The target is protein takeout from a hemipteran insect, and the binder is a nanobody (VHH). The site combines a largely hydrophobic strand with a nearby loop and helix. All structures and binding effects described here are computed predictions, not experimental observations.

Target sequence: MLPVRSSILFLCCAVISQVASAPNSPPAKLPKTFKRCKKLDPNLPDCLRTAVQGVIPEFVKGVPSLGVLPLDPLELKTLVIEQGDGPVSIKLDFKDLFIHGIASAVITSVTSNLKNYTINLTAELKKPIILDGMYNVHGKVLILPITGTGKCKLVLEGFRAKIGIKGKAITKNGIKYMEVQTFKFGLSTTKLRVKLENLFNGDKALGDNMNVFLNENWEDILKELQPGFEDSLSQAFLEISNRVFTKVPFDQIFLD

Starting nanobody: QVQLQESGGGLVQPGGSLRLSCAASGRLSDKYVMSWFRQAPGKEREFVAVASRDNSRSFYADSVQGRFTVSRDDAKNTVYLQMNSLKPEDTAVYYCAIWQPDEEKRARFYWGQGTQVTVSA

Folding the sequences together gives this model.
């Protein structure tokens, strides 16, 4: 039998922007519009929720001073999911994938243990998440073959996110920063709609039937693919979060 | 409403060949797809091959690629499976299946009764 899910391989585009910092690189500053919270605020969770909510419009457009690209649409140049066993056994490659809808996020809670560099948040999206780009797939979904290369569009309605961040302190030139070590991304959705163009090398009957099948069985299929999808997104978001945390002093983000 | 009749199964030695056929009748859409699946004892039914009506394309499971050939005769609404270089692991009940939209455009399967293929020394 093929290996279990523990052998799932993720190949994110290794756009490693973590060049070793030069000794004389100045700390970056948060934009003046970012709300700052005191570490000992008795209402810290509410302060953090408001602060995170307030940065979303700025991050949506990107923050060039921090090297943060736009988050809506968010571009993922590559995303690879490979699953070798179970009812869904496929290799699924995305290229030039754009994620739309992050701008509609409403932060519902933020909790933290800043002594342990831990932050947890939840969000709900007011609008659907839409993924569009190019795909390549080969394998099996349930008992059916699937193969194709073309344009894709995925629409996730009722989208909710759960994010867990754990980091550690690092010091650069005497200044403390947080370096994110793990970024755990979890999602739920009330409905997934899928359109894959050019399935089965353009065979219309096979392609149309497969698209109907995918949409009829979206919940079971997503259940099987979700861990790989979440892991790949977690790696991408780890990179993005560290562009802020490792460039902005910890005490500038969280005040005494 | 859709009737499927498989034939051509049997006993064959390793390395041998068999040709399966499946004739379809009843209400067939303009977009029906004929396919072959198989089920070995104690195992789940698995895809083998498919031939599309729309543009006569063929797709195969990796385990049979290069050894099996699917073809169809549209005038007879019949699909064939030529099985060459047979191996003991090809032993299974082989099912013909039609995959087509219903009146509400939902993708639906219609299955035949199956035909036994046994590959044994």
């Amino acid at each position: 039998m093929l290996p279990v899910r523990s052998s799932i391989l993720f190949l994110c585009c290794a756009v490693i922007s973590q060049v070793a910092s030069a000794p004389n690189s100045p700390p970056a500053k948060l934009p003046k519009t970012f709300k700052r919270c005191k570490k000992l605020d008795p209402n810290l969770p509410d302060c953090l929720r408001t602060a995170v909510q307030g940065v979303i419009p700025e991050f949506v457009k990107g923050v060039p001073s921090l090297g943060v690209l736009p988050l809506d649409p968010l571009e993922l140049k590559t995303l690879v999911i490979e699953q070798g066993d179970g009812p869904v056994s496929i290799k699924l490659d995305f290229k030039d994938l754009f994620i739309h809808g992050i701008a509609s996020a409403v932060i519902t809670s933020v909790t933290s243990n800043l002594k342990n560099y831990t932050i947890n948040l939840t969000a709900e999206l007011k609008k659907p998440i839409i993924l569009d780009g190019m795909y390549n797939v080969h394998g099996k979904v349930l008992i059916l073959p699937i193969t194709g290369t073309g344009k894709c569009k995925l629409v996730l309605e009722g989208f909710r996110a759960k994010i867990g961040i754990k980091g550690k302190a690092i010091t650069k030139n005497g200044i403390k920063y947080m370096e994110v070590q793990t970024f755990k991304f979890g999602l739920s959705t009330t409905k997934l709609r899928v359109k894959l163009e050019n399935l089965f090398n353009g065979d219309k009957a096979l392609g149309d039937n497969m698209n109907v099948f995918l949409n009829e069985n979206w919940e079971d299929i997503l259940k099987e693919l979700q861990p790989g999808f979440e892991d790949s997104l977690s790696q991408a978001f780890l990179e993005i979060s560290n562009r802020v945390f490792t460039k902005v002093p910890f005490d500038q983000i969280f005040l005494d | 409403q859709v009737q499927l009749q498989e034939s051509g199964g049997g006993l064959v030695q390793p390395g041998g060949s068999l040709r399966l056929s499946c004739a379809a009748s009843g209400r067939l859409s303009d977009k029906y797809v004929m396919s072959w699946f198989r089920q070995a004892p104690g195992k789940e039914r698995e895809f083998v091959a498919v031939a599309s009506r729309d543009n006569s394309r063929s797709f195969y499971a990796d385990s049979v690629q290069g050894r099996f050939t699917v073809s169809r005769d549209d005038a007879k609404n019949t699909v064939y499976l030529q099985m060459n270089s047979l191996k003991p692991e090809d032993t299974a009940v082989y099912y013909c299946a039609i995959w087509q939209p219903d009146e509400e455009k939902r993708a639906r399967f219609y299955w035949g009764q199956g035909t036994q293929v046994t590959v044994s020394a």

Numbering runs sequentially along each chain, without an antibody scheme; every residue numbered above 121 belongs to the target. At the start, the nanobody's framework rests against target I143, L144 and P145. CDR2 meets the stretch from F200 to L206, where the loop enters the helix, CDR1 lies by the start of that helix, and CDR3 spans from L144 to E216.

## Variant 1: S52R

In CDR2, S52 hydrogen-bonds to target D203 and rests against L206. The predicted binding call for S52R is a large loss. The nanobody can no longer be placed with confidence, so there are no new contacts to interpret; arginine is probably too bulky here. The starting design remains the incumbent, the best so far.

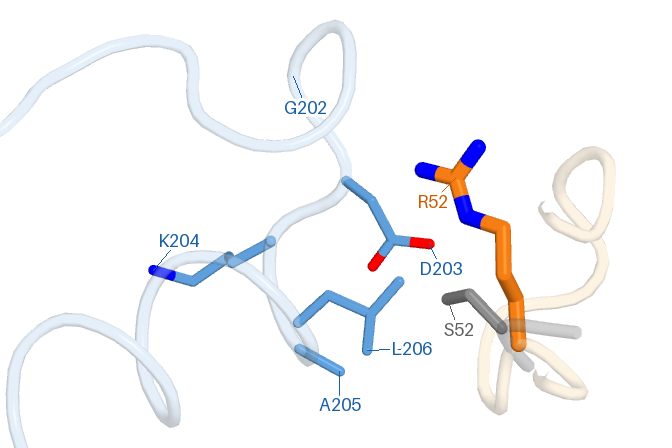
S52R, with the old side chain gray, the new one orange, and target residues G202 through L206 blue. Only one of the repeated predictions is pictured each time, with dashes for its possible hydrogen bonds; only those that persist from model to model count as bonds in the text.

## Variant 2: S52G

This substitution removes the same serine's side chain, which lies against target D203 and L206. With S52G, affinity is expected to increase. Glycine only grazes those residues, but the backbone of neighboring R53 gains a hydrogen bond to D203. Taken with the arginine result, this suggests a tight spot where a small, flexible residue lets CDR2 settle. S52G is carried forward.

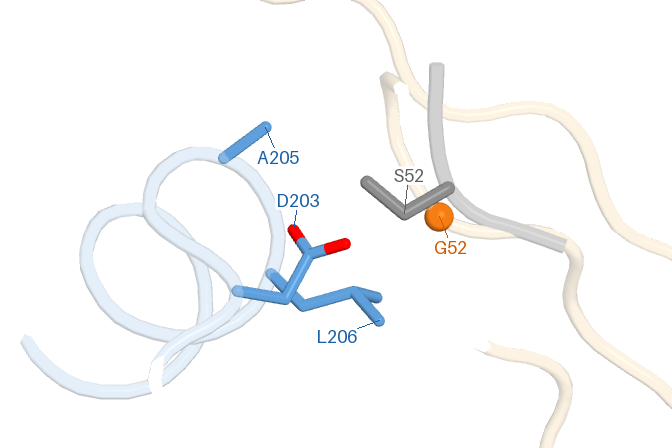
S52G beside target D203, A205 and L206.

## Variant 3: F109I

F109 in CDR3 sits against target L144. Computationally, the binder carrying F109I binds better than the incumbent. Isoleucine keeps the L144 contact, while binder W99 gains P145 and gives up N209 and M210, including its backbone hydrogen bond to N209. The smaller side chain may let CDR3 fit the strand better, though the contacts alone do not explain why the trade pays. The incumbent is now S52G+F109I.

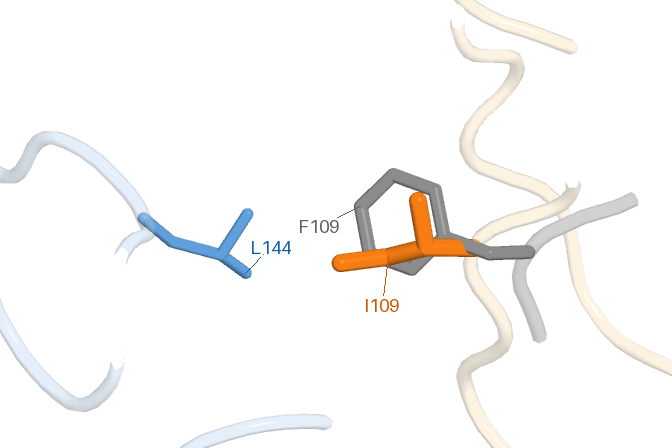
F109I beside target L144.

## Variant 4: S56F

S56 in CDR2 has no persistent contact with the target. Predicted affinity for the S56F variant stays about the same. The ring reaches target G202 and D203, but binder D54 loses its hydrogen bonds to D203 and K204, along with its close approach to D203's like charge. The effects plausibly cancel, and serine stays.

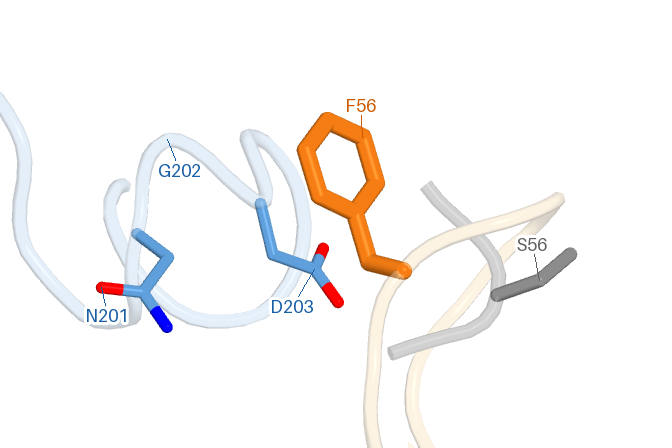
S56F beside target N201, G202 and D203.

## Variant 5: R53L

R53 in CDR2 leans on target A205 and hydrogen-bonds through its backbone to D203. The computed call for R53L is a loss of binding. Leucine keeps both interactions and binder R57 gains contact with G202 and D203, yet D54 loses its bonds to D203 and K204. The cost may therefore come from a rearranged loop. Arginine is retained.

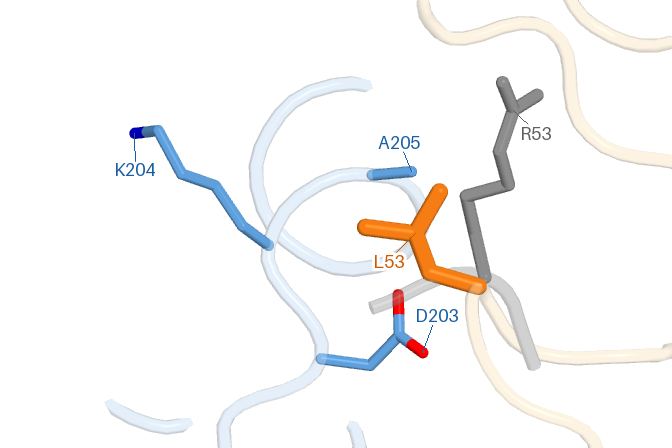
R53L beside target D203, K204 and A205.

## Variant 6: R57Y

Further along CDR2, R57 lies against target N201 and hydrogen-bonds to it. With R57Y, affinity is expected to decrease. Tyrosine spreads over F200, N201, D203 and L206, but the hydrogen bond goes, as do the backbone bonds from binder R53 and D54 to D203. Broader packing apparently fails to replace these polar interactions, and the incumbent stands.

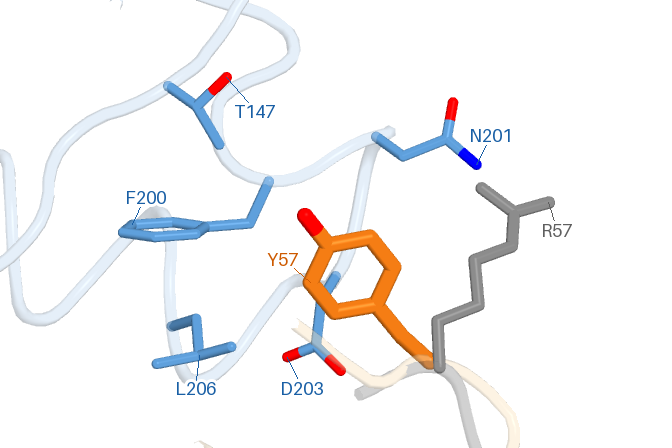
R57Y among target T147, F200, N201, D203 and L206.

## Variant 7: D54F

D54 in CDR2 hydrogen-bonds to the backbone of target K204 and A205, and its own backbone bonds to D203, although this brings like charges together. Computationally, the D54F binder compares very unfavorably with the incumbent and is dropped. Phenylalanine finds no lasting contact, and binder R53 lets go of D203 and A205. The aspartate probably caps the start of the target helix, accepting hydrogen bonds from exposed amides, which a phenyl ring cannot match.

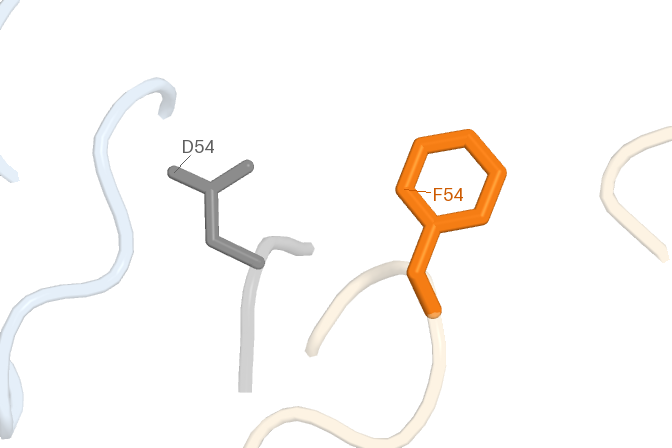
D54F, with the old binder superimposed on the new pose.

## Variant 8: F59L

F59 in CDR2 bridges target T147, F200 and L206. Predicted affinity for the F59L variant falls sharply. Leucine touches P145, T147 and F200 but misses L206, and backbone hydrogen bonds from binder D54 and A107 disappear. The broad ring seems necessary to span strand, loop and helix together, so F59 stays.

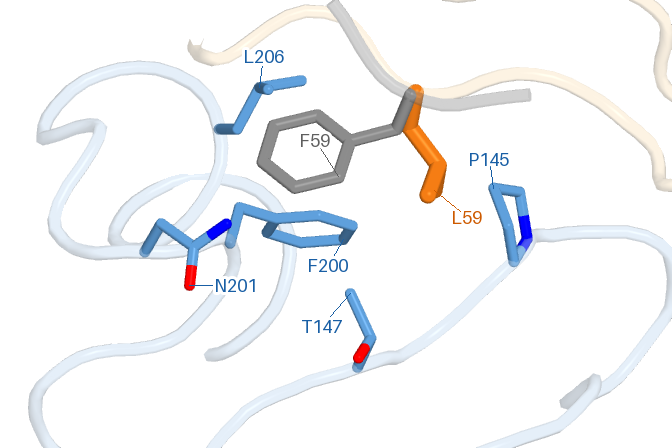
F59L among target P145, T147, F200, N201 and L206.

## Variant 9: K105Y

K105 in CDR3 only brushes target V212 and E216. The modelled binding call for K105Y is a large loss. No reliable arrangement of the complex emerges, and lysine is kept. Its sparse contacts do not explain the result; an effect on CDR3 conformation or charge is possible.

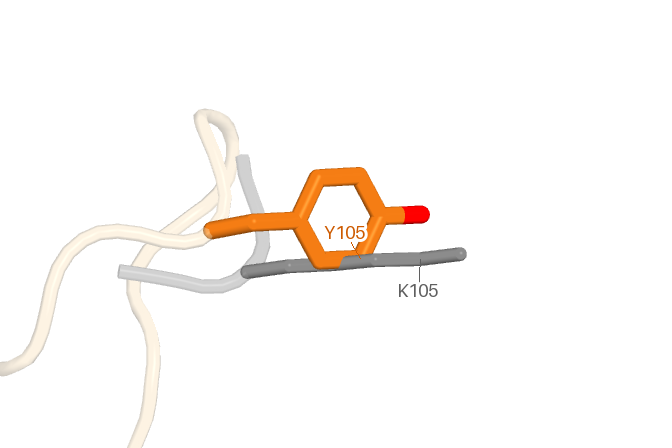
K105Y in close-up.

## Variant 10: D54S

Here a small, neutral, polar residue replaces the aspartate that bonds to target D203, K204 and A205. With D54S, affinity is expected to drop steeply. Serine makes no stable contact with the target. Its shorter, uncharged side chain probably cannot reproduce the carboxylate's hold on the helix, and any relief of repulsion from D203 is insufficient. The incumbent is unchanged.

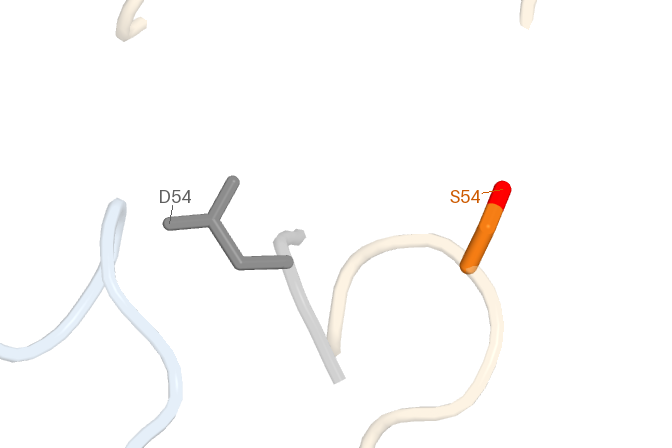
D54S, with the old binder overlaid on the new pose.

## Variant 11: V50A

V50 in CDR2 nestles against target L206. Computationally, the binder carrying V50A binds far less well than the incumbent. Alanine scarcely reaches L206, and binder R53 and D54 lose hydrogen bonds to the target. Valine's extra methyl groups likely fill space against the leucine and support the rest of the loop. V50 is retained.

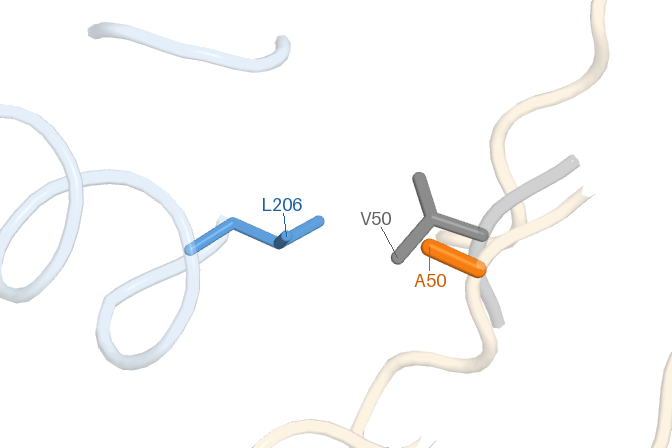
V50A beside target L206.

## Variant 12: D54Y

Tyrosine puts a ring and a hydroxyl where D54 engages target D203, K204 and A205. Predicted affinity for the D54Y variant goes far down. Tyrosine holds no contact, and binder R53 again loses D203 and A205. With phenylalanine, serine and tyrosine all faring badly, the likeliest common cause is the missing carboxylate. Aspartate stays.

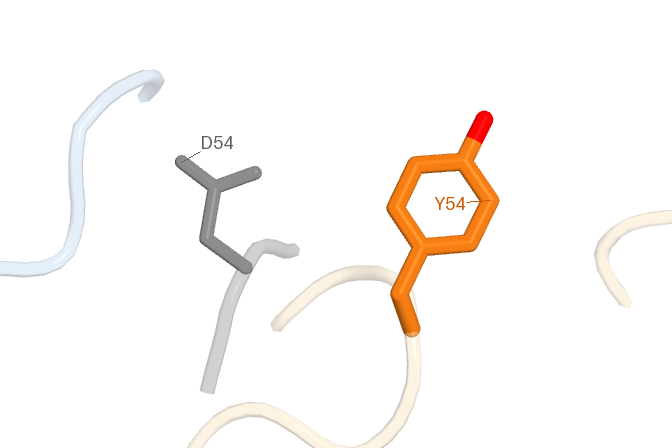
D54Y, with the old binder superimposed on the new pose.

## Variant 13: F59V

A short, branched side chain replaces the ring that meets target T147, F200 and L206. The predicted binding call for F59V is a loss. Valine keeps only F200, and binder D54 loses bonds to D203 and K204. This again suggests that the ring's reach matters, though the contacts do not explain why valine costs less than leucine. The incumbent stands.

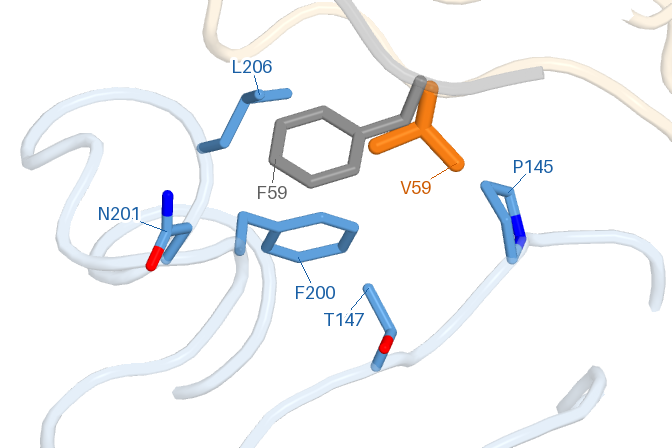
F59V among target P145, T147, F200, N201 and L206.

## Variant 14: N55Q

N55 in CDR2 lightly skims target N201, G202 and D203. With N55Q, affinity is expected to decrease. Glutamine makes no consistent contact, and binder D54 loses its bond to the A205 backbone. Since the amide group is preserved, the extra methylene probably disturbs the shape of the turn. Asparagine is kept.

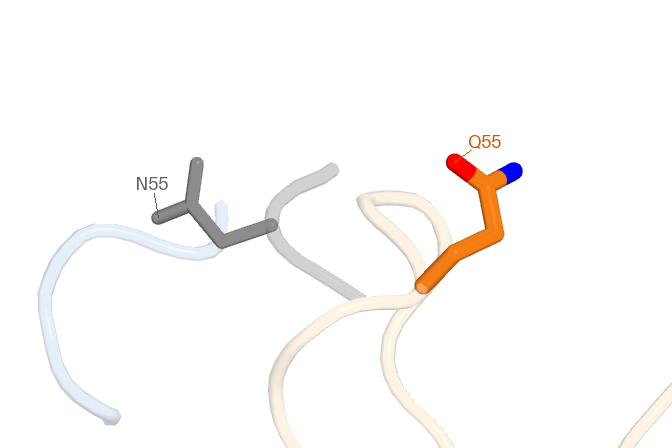
N55Q, with the old binder overlaid on the new pose.

## Variant 15: W99L

In the incumbent, W99 of CDR3 covers target L144 and P145. Computationally, the W99L binder compares very poorly with the incumbent and is set aside. The nanobody shifts on the target, leucine meets N209 instead, and binder I109 loses L144. The large indole appears to seat CDR3 on the strand in a way that leucine cannot.

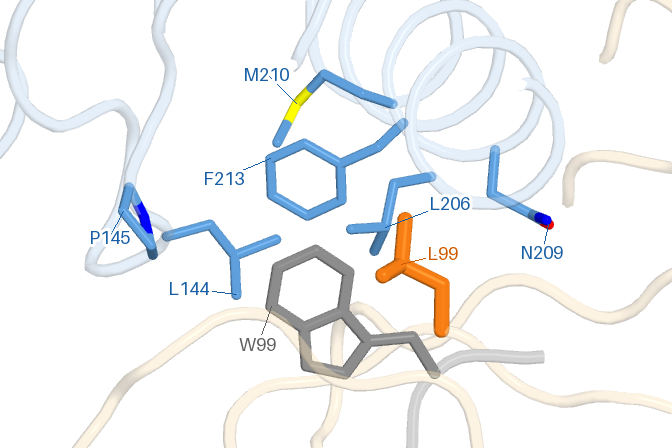
W99L among target L144, P145, L206, N209, M210 and F213.

## Variant 16: P101I

P101 in CDR3 makes only glancing contact with target N209. Predicted affinity for the P101I variant goes up. Isoleucine lies along the helix against D208, N209 and V212, and the backbone of binder Q100 gains a hydrogen bond to N209. Both the added nonpolar surface and release from proline's backbone constraint may contribute. P101I joins the incumbent.

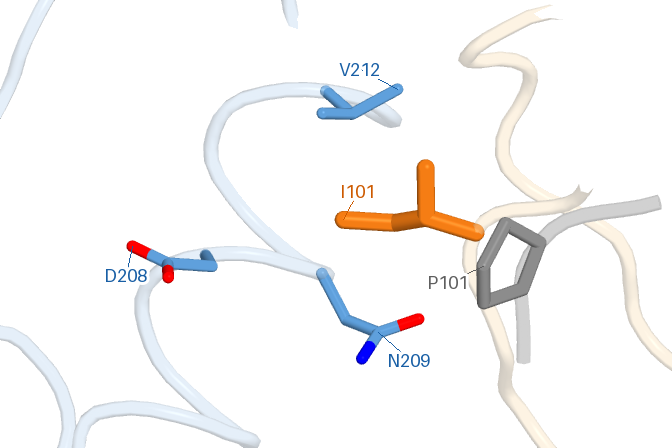
P101I beside target D208, N209 and V212.

## Variant 17: K31S

K31 in CDR1 rests on target A205. The computed binding call for K31S is essentially no change. Serine just brushes A205 and N209, suggesting that the lysine's packing contributes little overall. The substitution is not adopted.

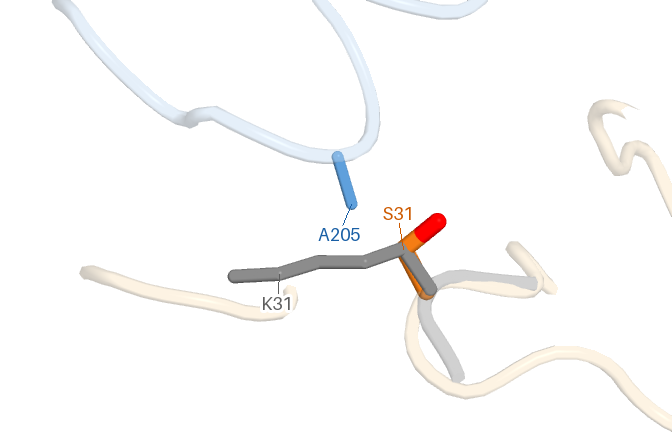
K31S beside target A205.

## The resulting design

The best design is S52G+F109I+P101I. It is predicted to bind far better than the starting nanobody, and its interface is modelled with confidence.

Final nanobody: QVQLQESGGGLVQPGGSLRLSCAASGRLSDKYVMSWFRQAPGKEREFVAVAGRDNSRSFYADSVQGRFTVSRDDAKNTVYLQMNSLKPEDTAVYYCAIWQIDEEKRARIYWGQGTQVTVSA

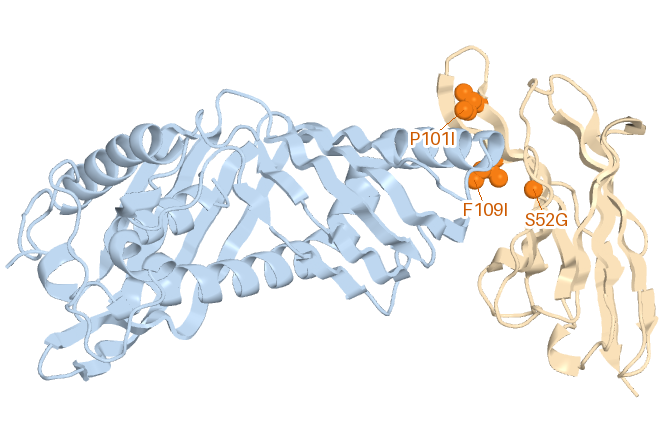
The whole final complex, with the target pale blue, the binder pale orange, and the side chains changed from the start as orange spheres.

Against the target's I143 to P145 stretch, the predictions favor a hydrophobic face, with a large tryptophan at binder position 99 and isoleucine over phenylalanine at 109. Framework F37, R45, F47 and W111 also lie there, but were not varied. Around target L206 they favor valine at 50 and an aromatic ring at 59, and further along the helix, isoleucine over proline at 101.

Where the target loop enters the helix, they favor a closely fitted polar CDR2: glycine at 52, arginines at 53 and 57, asparagine at 55, and especially aspartate at 54, despite the nearby negative charge of target D203. Positions 31 and 56 each tolerate the one substitution tried. The predictions argue against bulk at 52, smaller side chains at 50, 59 or 99, tyrosine at 105, and trading CDR2's hydrogen bonds for extra packing.